A binder for the penicillinase repressor from Halobacteria faces a mixed chemical problem. The target's surface sets greasy and aromatic side chains beside acids and amides, so the binder must cover the former without leaving the latter short of polar partners.

Target: MTMRDQIWNAALEQLVAKGKFKAAEVMDELDLSERQRQTVRRTLRQLEEQGWLSRESKQSGIWRLGKKGRMLLNVSEDTIDESRE

Starting nanobody: QVQLVESGGGSVQAGGSLRLSCAASGNSFGIHVMGWFRQGPGKEREGVASIRRFDGRTYYTDSVKGRFTISQDNAKNTIYLQMNSLKPEDTAMYFCAGRLFLTDDYLRASSYKYWGRGTQVTVSS

This is the structural model for those sequences.
Amino acid sequence: MTMRDQIWNAALEQLVAKGKFKAAEVMDELDLSERQRQTVRRTLRQLEEQGWLSRESKQSGIWRLGKKGRMLLNVSEDTIDESRE
Amino acid sequence: QVQLVESGGGSVQAGGSLRLSCAASGNSFGIHVMGWFRQGPGKEREGVASIRRFDGRTYYTDSVKGRFTISQDNAKNTIYLQMNSLKPEDTAMYFCAGRLFLTDDYLRASSYKYWGRGTQVTVSS
């Protein structure tokens, strides 16, 4: 299982539970060190570019399910709205 | 919750073809891996084929390589199993299964959370 797969799995757990996450939460769940922060950030940006994740802006630290993820995973609008509180 | 509904099963002569479909409905949040499993008379349920919906990567048990093809239509939340060159040994109840995580063991039934009720495939000699 690749680091990308591990990061995605950890992100999915946060998205299911809260509908959003910060990179630090993924790092904490995977017990990653500060050295790996750049790898995590790069992976999250790649997932955003592919449509799996989204942010309000490039400066935002809050990640949410992207358009492709919502379409493929059949996530309801109500679920997403509750997560944005 | 999540419902997986198989269709496309039936009876066919050896050498024939069938195409199975599995539609996911309901709150399917988190189903990133889907697959086909089968259980023949007096046998354990076994993995046939699976697909990572996340990136399209596929896995096949050896006995179906070259004959079966798994595919997906993400817009319809559906996966397919094209079964060609069918043999009597392929006779089984075929189940659609789904799971959230991208772990190893894509053909291990115990790693799957969501299951359909199955569709029968019968191959006559």
């Amino acid at each position: 299982m690749t680091m990308r797969d591990q990061i995605w799995n950890a992100a999915l757990e946060q998205l299911v539970a809260k509908g959003k996450f910060k990179a630090a939460e993924v790092m904490d769940e995977l017990d990653l060190s500060e050295r790996q922060r750049q790898t995590v950030r790069r992976t999250l940006r790649q997932l955003e570019e592919q449509g799996w994740l989204s942010r309000e802006s490039k400066q935002s630290g809050i990640w949410r399910l992207g358009k492709k993820g919502r379409m493929l995973l059949n996530v309801s609008e109500d679920t997403i709205d509750e997560s944005r509180e | 919750q999540v419902q997986l509904v198989e269709s496309g099963g039936g009876s066919v002569q050896a050498g024939g073809s069938l195409r199975l479909s599995c539609a996911a409905s309901g709150n399917s949040f988190g189903i990133h891996v889907m697959g086909w499993f089968r259980q023949g008379p007096g046998k354990e349920r076994e993995g046939v084929a699976s697909i990572r919906r996340f990136d399209g990567r596929t896995y096949y048990t050896d006995s179906v390589k070259g004959r079966f093809t798994i595919s997906q239509d993400n817009a319809k939340n559906t996966i397919y199993l094209q079964m060609n060159s069918l043999k009597p040994e392929d006779t089984a109840m075929y189940f659609c299964a789904g799971r959230l995580f991208l772990t190893d063991d894509y053909l291990r039934a115990s790693s799957y959370k969501y299951w359909g009720r199955g569709t029968q495939v019968t191959v006559s000699s």

Residues are numbered sequentially along each chain, not by an antibody scheme, and CDR1, CDR2 and CDR3 are the nanobody's binding loops. All structures and binding changes here are computational predictions, not observations. The starting nanobody, which the model cannot place reliably on the target, is the first working design.

## Step 1: Positions 31 and 102

Q: What does p.Ile31Leu + p.Leu102Lys do in CDR1 and CDR3?

A: The variant scores below the working design and is dropped. It reshapes one greasy side chain and gives another a charge, but neither design docks reliably, so contacts cannot explain the result.

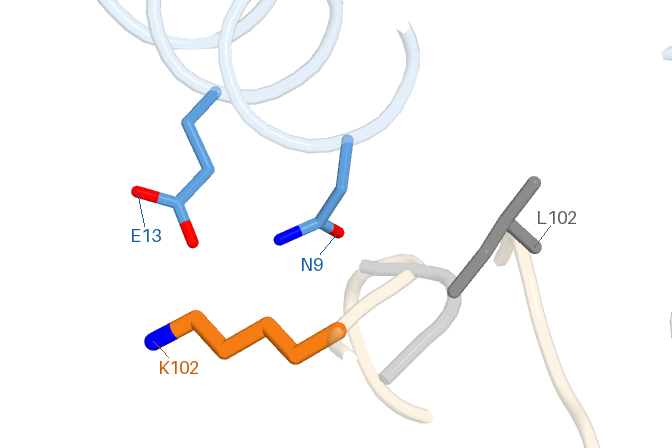
p.Leu102Lys near target Asn9 and Glu13, with the old binder laid onto the new pose (old side chain gray, new orange, target residues blue). Only one of the repeated predictions is pictured each time, with dashes for its possible hydrogen bonds; the description keeps to bonds found in a majority of the models.

## Step 2: A hydroxyl at 101

Q: How does p.Phe101Tyr fare in CDR3?

A: It is expected to be a weaker binder, so Phe101 stays. Tyrosine adds only a hydroxyl to the ring, but the placement remains too uncertain to show why that matters.

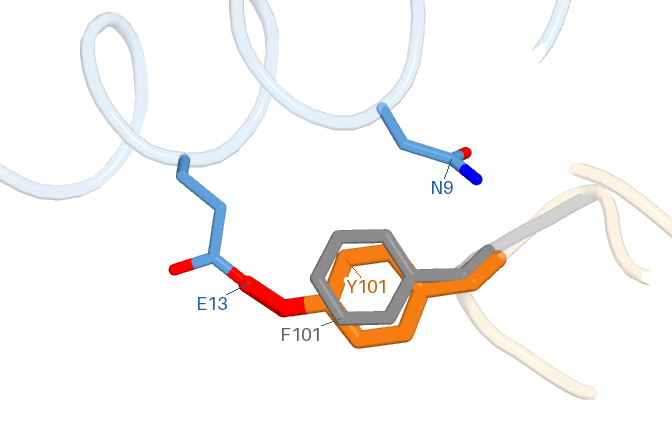
p.Phe101Tyr with target Asn9 and Glu13.

## Step 3: A hydroxyl at 29

Q: And the same substitution in CDR1, p.Phe29Tyr?

A: This scores above the start and becomes the working design. The nanobody now settles into a defined position, with Tyr29 against target Val16 and Thr79. A ring with a polar tip may suit this partly greasy, partly polar spot.

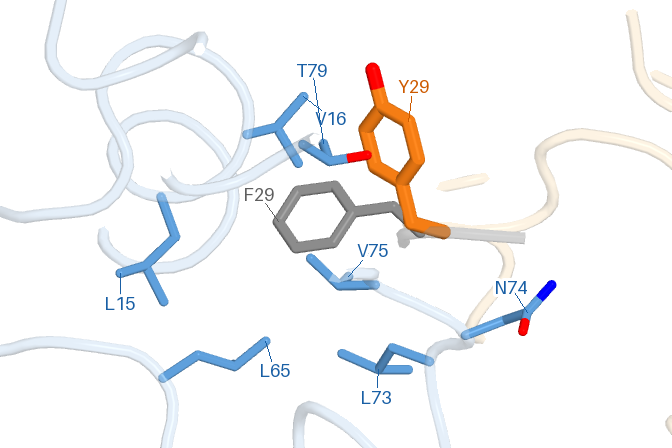
p.Phe29Tyr with target residues including Val16, Leu73 and Thr79.

## Step 4: Two glutamates

Q: What follows from p.Arg52Glu + p.Asp104Glu, in CDR2 and CDR3?

A: A much weaker binder is expected, and both are discarded. Binder Arg52 formed a salt bridge with target Asp5, while binder Asp104 lay against target Met1 and hydrogen-bonded to its backbone. The variant has no dependable placement. Glu52 could repel Asp5 and the longer Glu104 could overshoot Met1, but their effects are not separated.

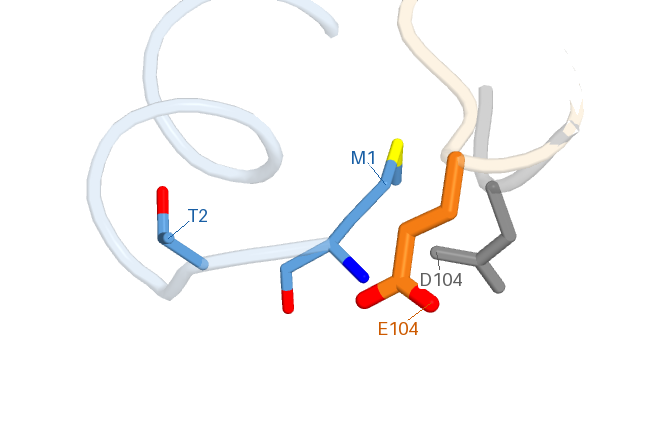
p.Asp104Glu near target Met1 and Thr2, with the variant laid onto the earlier design's pose.

## Step 5: Neutral polar side chains

Q: What about p.Ile31Thr + p.Arg52Asn?

A: The pair scores above the working design and is carried forward. Binder Thr31 grazes target Leu72, where isoleucine had no lasting contact. Asn52 gives up the bridge to target Asp5, but binder Arg57 takes it over, although binder Asp55 also comes near that acid. Binder Tyr29 gains target Leu73. Neither substitution can be credited alone.

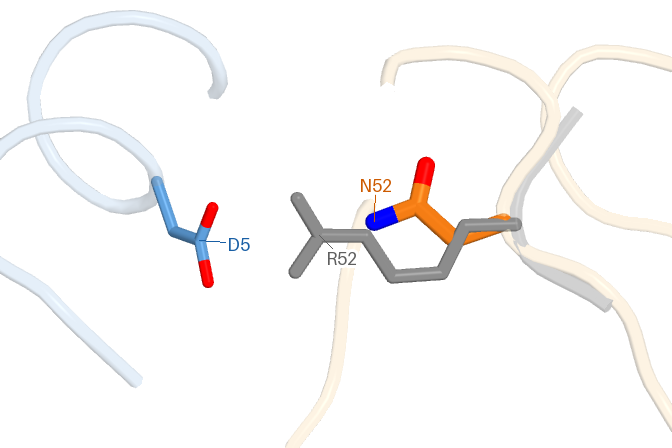
p.Arg52Asn with target Asp5.

## Step 6: Leucine at 28

Q: Does p.Ser28Leu in CDR1 change anything?

A: It scores about level with the working design and is not kept. Leucine rests against target Leu73 and Asn74, which serine only brushed. Losses elsewhere may offset this: binder His32, Phe54 and Leu102 part from target Leu73, Arg4 and Trp8, respectively.

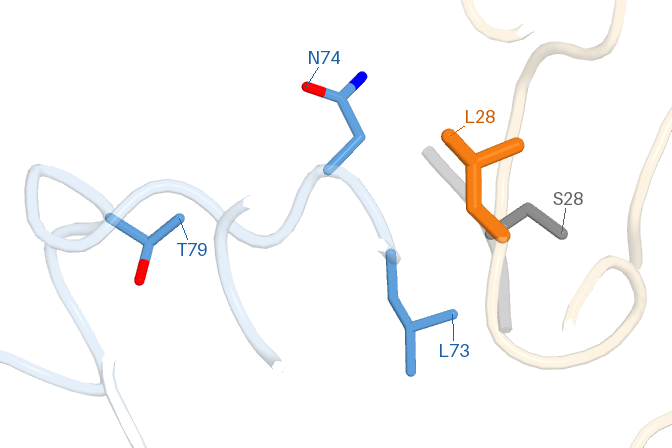
p.Ser28Leu with target Leu73, Asn74 and Thr79.

## Step 7: Ring to chain at 54

Q: How does p.Phe54Met compare in CDR2?

A: It is expected to be a stronger binder and becomes the working design. Phenylalanine touched target Arg4, Trp8, Leu47 and Trp52, whereas methionine keeps only the tryptophans. Lost contacts do not explain a gain, though a flexible chain may fit those rings more comfortably.

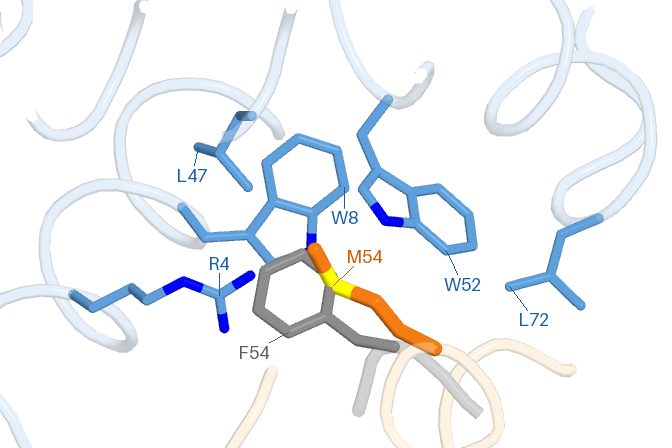
p.Phe54Met with target Arg4, Trp8, Leu47, Trp52 and Leu72.

## Step 8: Another cation at 57

Q: What is the effect of p.Arg57Lys in CDR2?

A: The two designs score about the same, and Arg57 stays. Lysine keeps the charge but loses the salt bridge to target Asp5, suggesting that this bridge contributes little here.

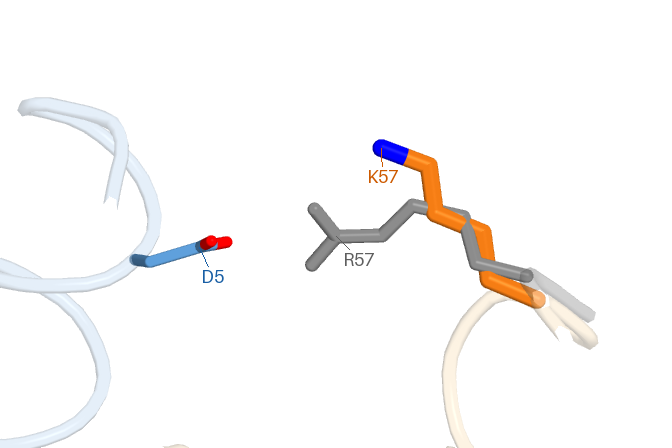
p.Arg57Lys with target Asp5.

## Step 9: Serine at 101

Q: What happens with p.Phe101Ser?

A: It scores far below the working design and is dropped. The binder's ring lay across target Asn9, Leu12 and Glu13. Small, polar serine presumably cannot cover that stretch of helix, and the docking becomes uncertain.

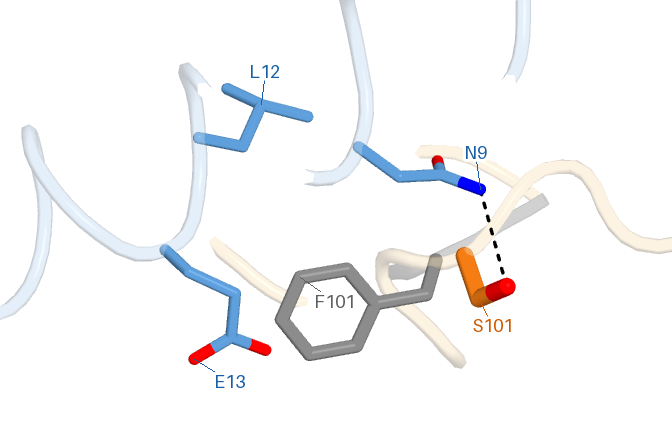
p.Phe101Ser with target Asn9, Leu12 and Glu13.

## Step 10: Positions 28 and 102

Q: How does p.Ser28Pro + p.Leu102Phe turn out?

A: This variant is expected to be a much weaker binder and is set aside. Like leucine, binder Phe102 meets target Asp5, Trp8 and Asn9, with a backbone hydrogen bond to Asn9. Pro28 only skims target residues 73 to 75, and binder Gly26 loses its backbone hydrogen bond to target Asn74. Proline may distort CDR1, though the bulkier Phe102 could also be responsible.

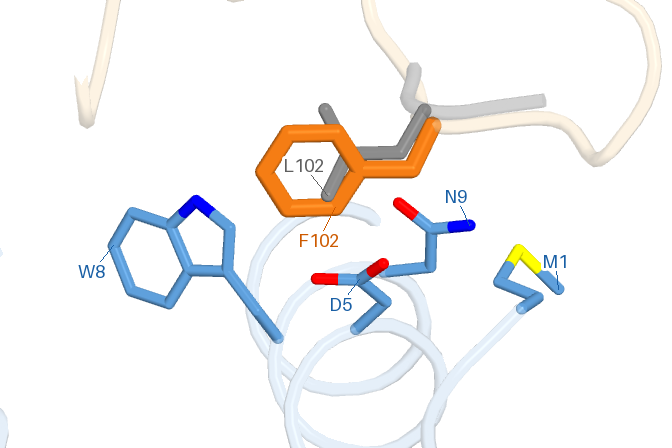
p.Leu102Phe with target Met1, Asp5, Trp8 and Asn9.

## Step 11: A ring at 103

Q: What does p.Thr103Tyr do in CDR3?

A: It scores below the working design, so Thr103 remains. Threonine brushed target Met1, while tyrosine finds no stable partner. Binder Asn27 gains a hydrogen bond to target Thr79, but binder Leu102 leaves target Trp8, perhaps because its larger neighbour disturbs the loop.

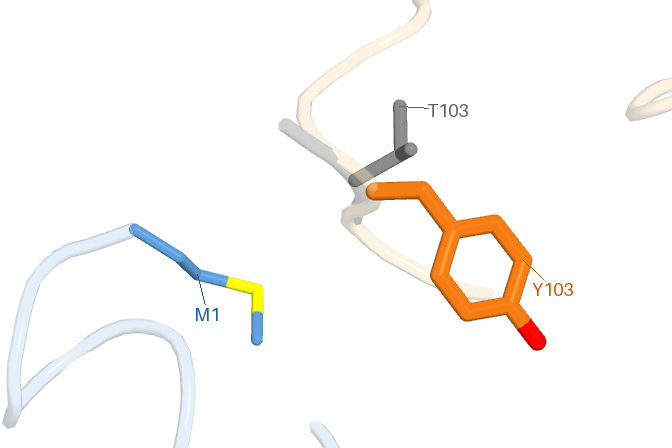
p.Thr103Tyr with target Met1.

## Step 12: Valine at 101

Q: How does p.Phe101Val compare?

A: A much weaker binder is expected, and Phe101 stays. Valine reaches target Asn9 and Glu13 but not Leu12, and binder His32 and Leu102 lose target Leu73 and Trp8, respectively. Together with the serine and tyrosine results, this suggests that the position needs a large ring without a polar tip.

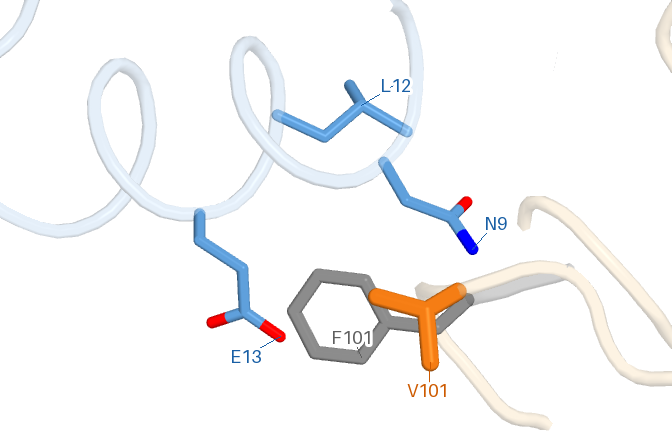
p.Phe101Val with target Asn9, Leu12 and Glu13.

## Step 13: Positions 28 and 52

Q: What comes of p.Ser28Leu + p.Asn52Arg?

A: The combination scores above the working design and replaces it. Binder Leu28 again rests against target Leu73 and Asn74, and Arg52 reclaims target Asp5 from binder Arg57. Binder Tyr29 and His32 gain target Leu12 as Phe101 lets it go. Leu28 alone made little difference earlier, so Arg52 or the pairing may matter, although position 54 has since changed too.

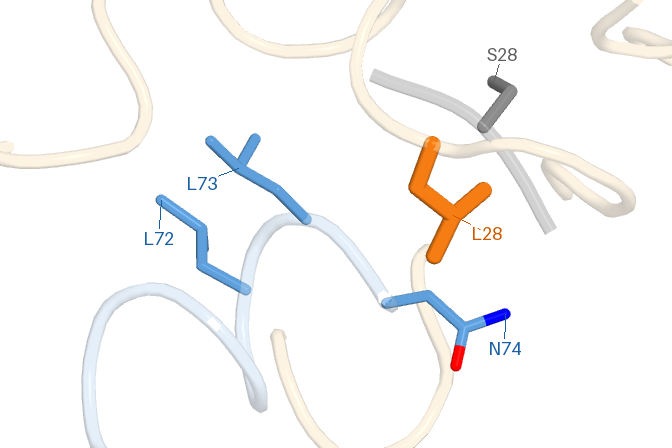
p.Ser28Leu with target Leu72, Leu73 and Asn74.

## Step 14: Positions 28 and 103

Q: What about p.Leu28Lys + p.Thr103Met?

A: The variant scores far below the working design and is discarded. Binder Lys28 only skims target residues 73 to 75, Met103 grazes target Met1 as threonine did, and binder Tyr29 and His32 lose target Leu12. A charge beside greasy Leu73 is a plausible cause, but neither substitution is tested alone.

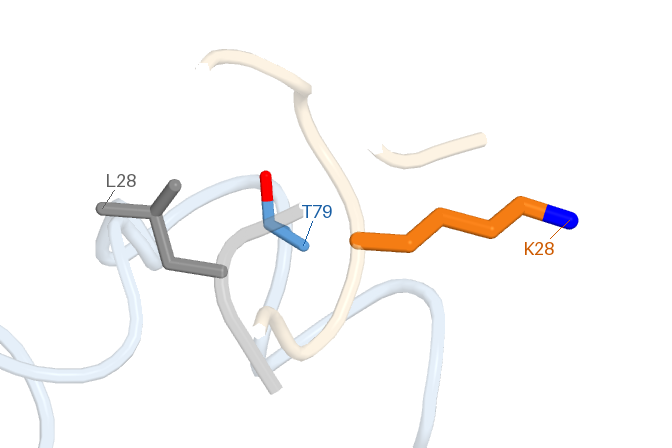
p.Leu28Lys near target Thr79, with the old binder laid onto the new pose.

## Step 15: Methionine at 53

Q: How does p.Arg53Met fare in CDR2?

A: It is expected to be a weaker binder, so Arg53 stays. Both side chains lie against target Leu72, so that contact does not explain the difference. Elsewhere, binder His32 gains target Leu73 while Tyr29 loses target Leu12, which may contribute.

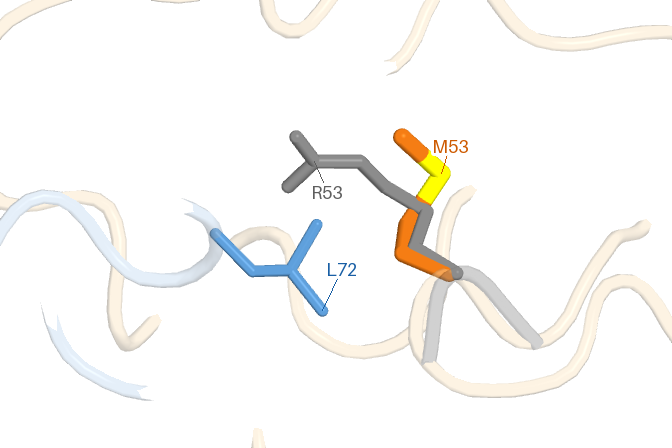
p.Arg53Met with target Leu72.

## Step 16: Neighbours in CDR1

Q: What is the result of p.Leu28Phe + p.Tyr29Glu?

A: It scores far below the working design and is not kept. Binder Tyr29 nestled among target Leu12, Val16, Leu73 and Val75, whereas glutamate merely brushes Val16 and Leu73. Phe28 trades leucine's packing for a backbone hydrogen bond with target Asn74, and the nanobody shifts. An acid probably suits this greasy patch poorly, though Phe28 may share responsibility.

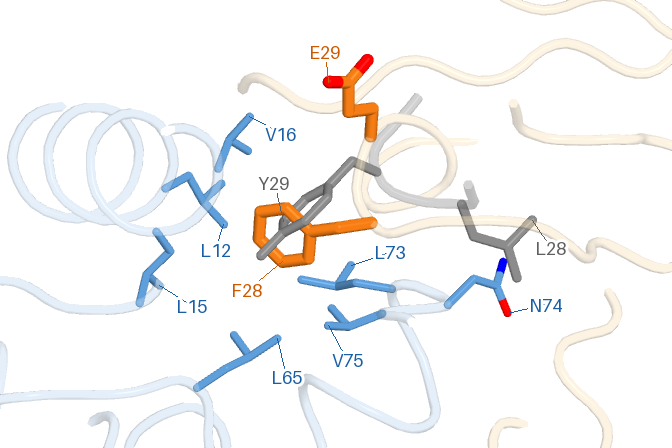
p.Leu28Phe + p.Tyr29Glu with target residues including Leu12, Val16, Leu73, Asn74 and Val75.

## What the target wants

The best design comes from step 13 and carries p.Ser28Leu + p.Phe29Tyr + p.Ile31Thr + p.Phe54Met. It docks in a well-defined way and is expected to be a much stronger binder than the start.

Final nanobody: QVQLVESGGGSVQAGGSLRLSCAASGNLYGTHVMGWFRQGPGKEREGVASIRRMDGRTYYTDSVKGRFTISQDNAKNTIYLQMNSLKPEDTAMYFCAGRLFLTDDYLRASSYKYWGRGTQVTVSS

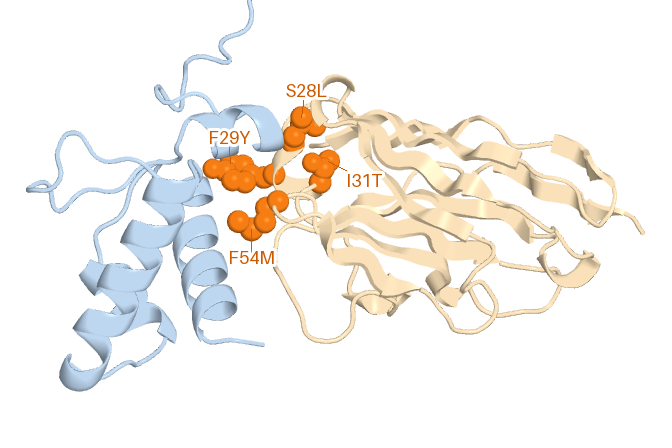
The final complex, with the target pale blue, the binder pale orange and side chains that differ from the start as orange spheres.

The predictions favor covering the target's greasy patch with CDR1: tyrosine at 29 against Leu12, Val16, Leu73 and Val75, with leucine at 28 alongside. Binder Leu100 adds further cover, and binder His32 hydrogen-bonds to target Trp8. In CDR2, they favor flexible methionine at 54 against target Trp8 and Trp52, and arginine at 53 beside target Leu72. Arginine at 52 pairs with target Asp5, though a design without it also scored well.

In CDR3, the predictions favor phenylalanine at 101 over target Asn9 and Glu13. The best design also keeps Leu102 against target Trp8 and Asn9, small Thr103, and Asp104 at the backbone of target Met1.

They argue against shrinking or hydroxylating binder Phe101, enlarging Thr103 and replacing Arg53 with methionine. On the less certain evidence of paired substitutions, they also disfavor charges at binder positions 28, 29 and 102, proline at 28, and an acid at 52 facing target Asp5.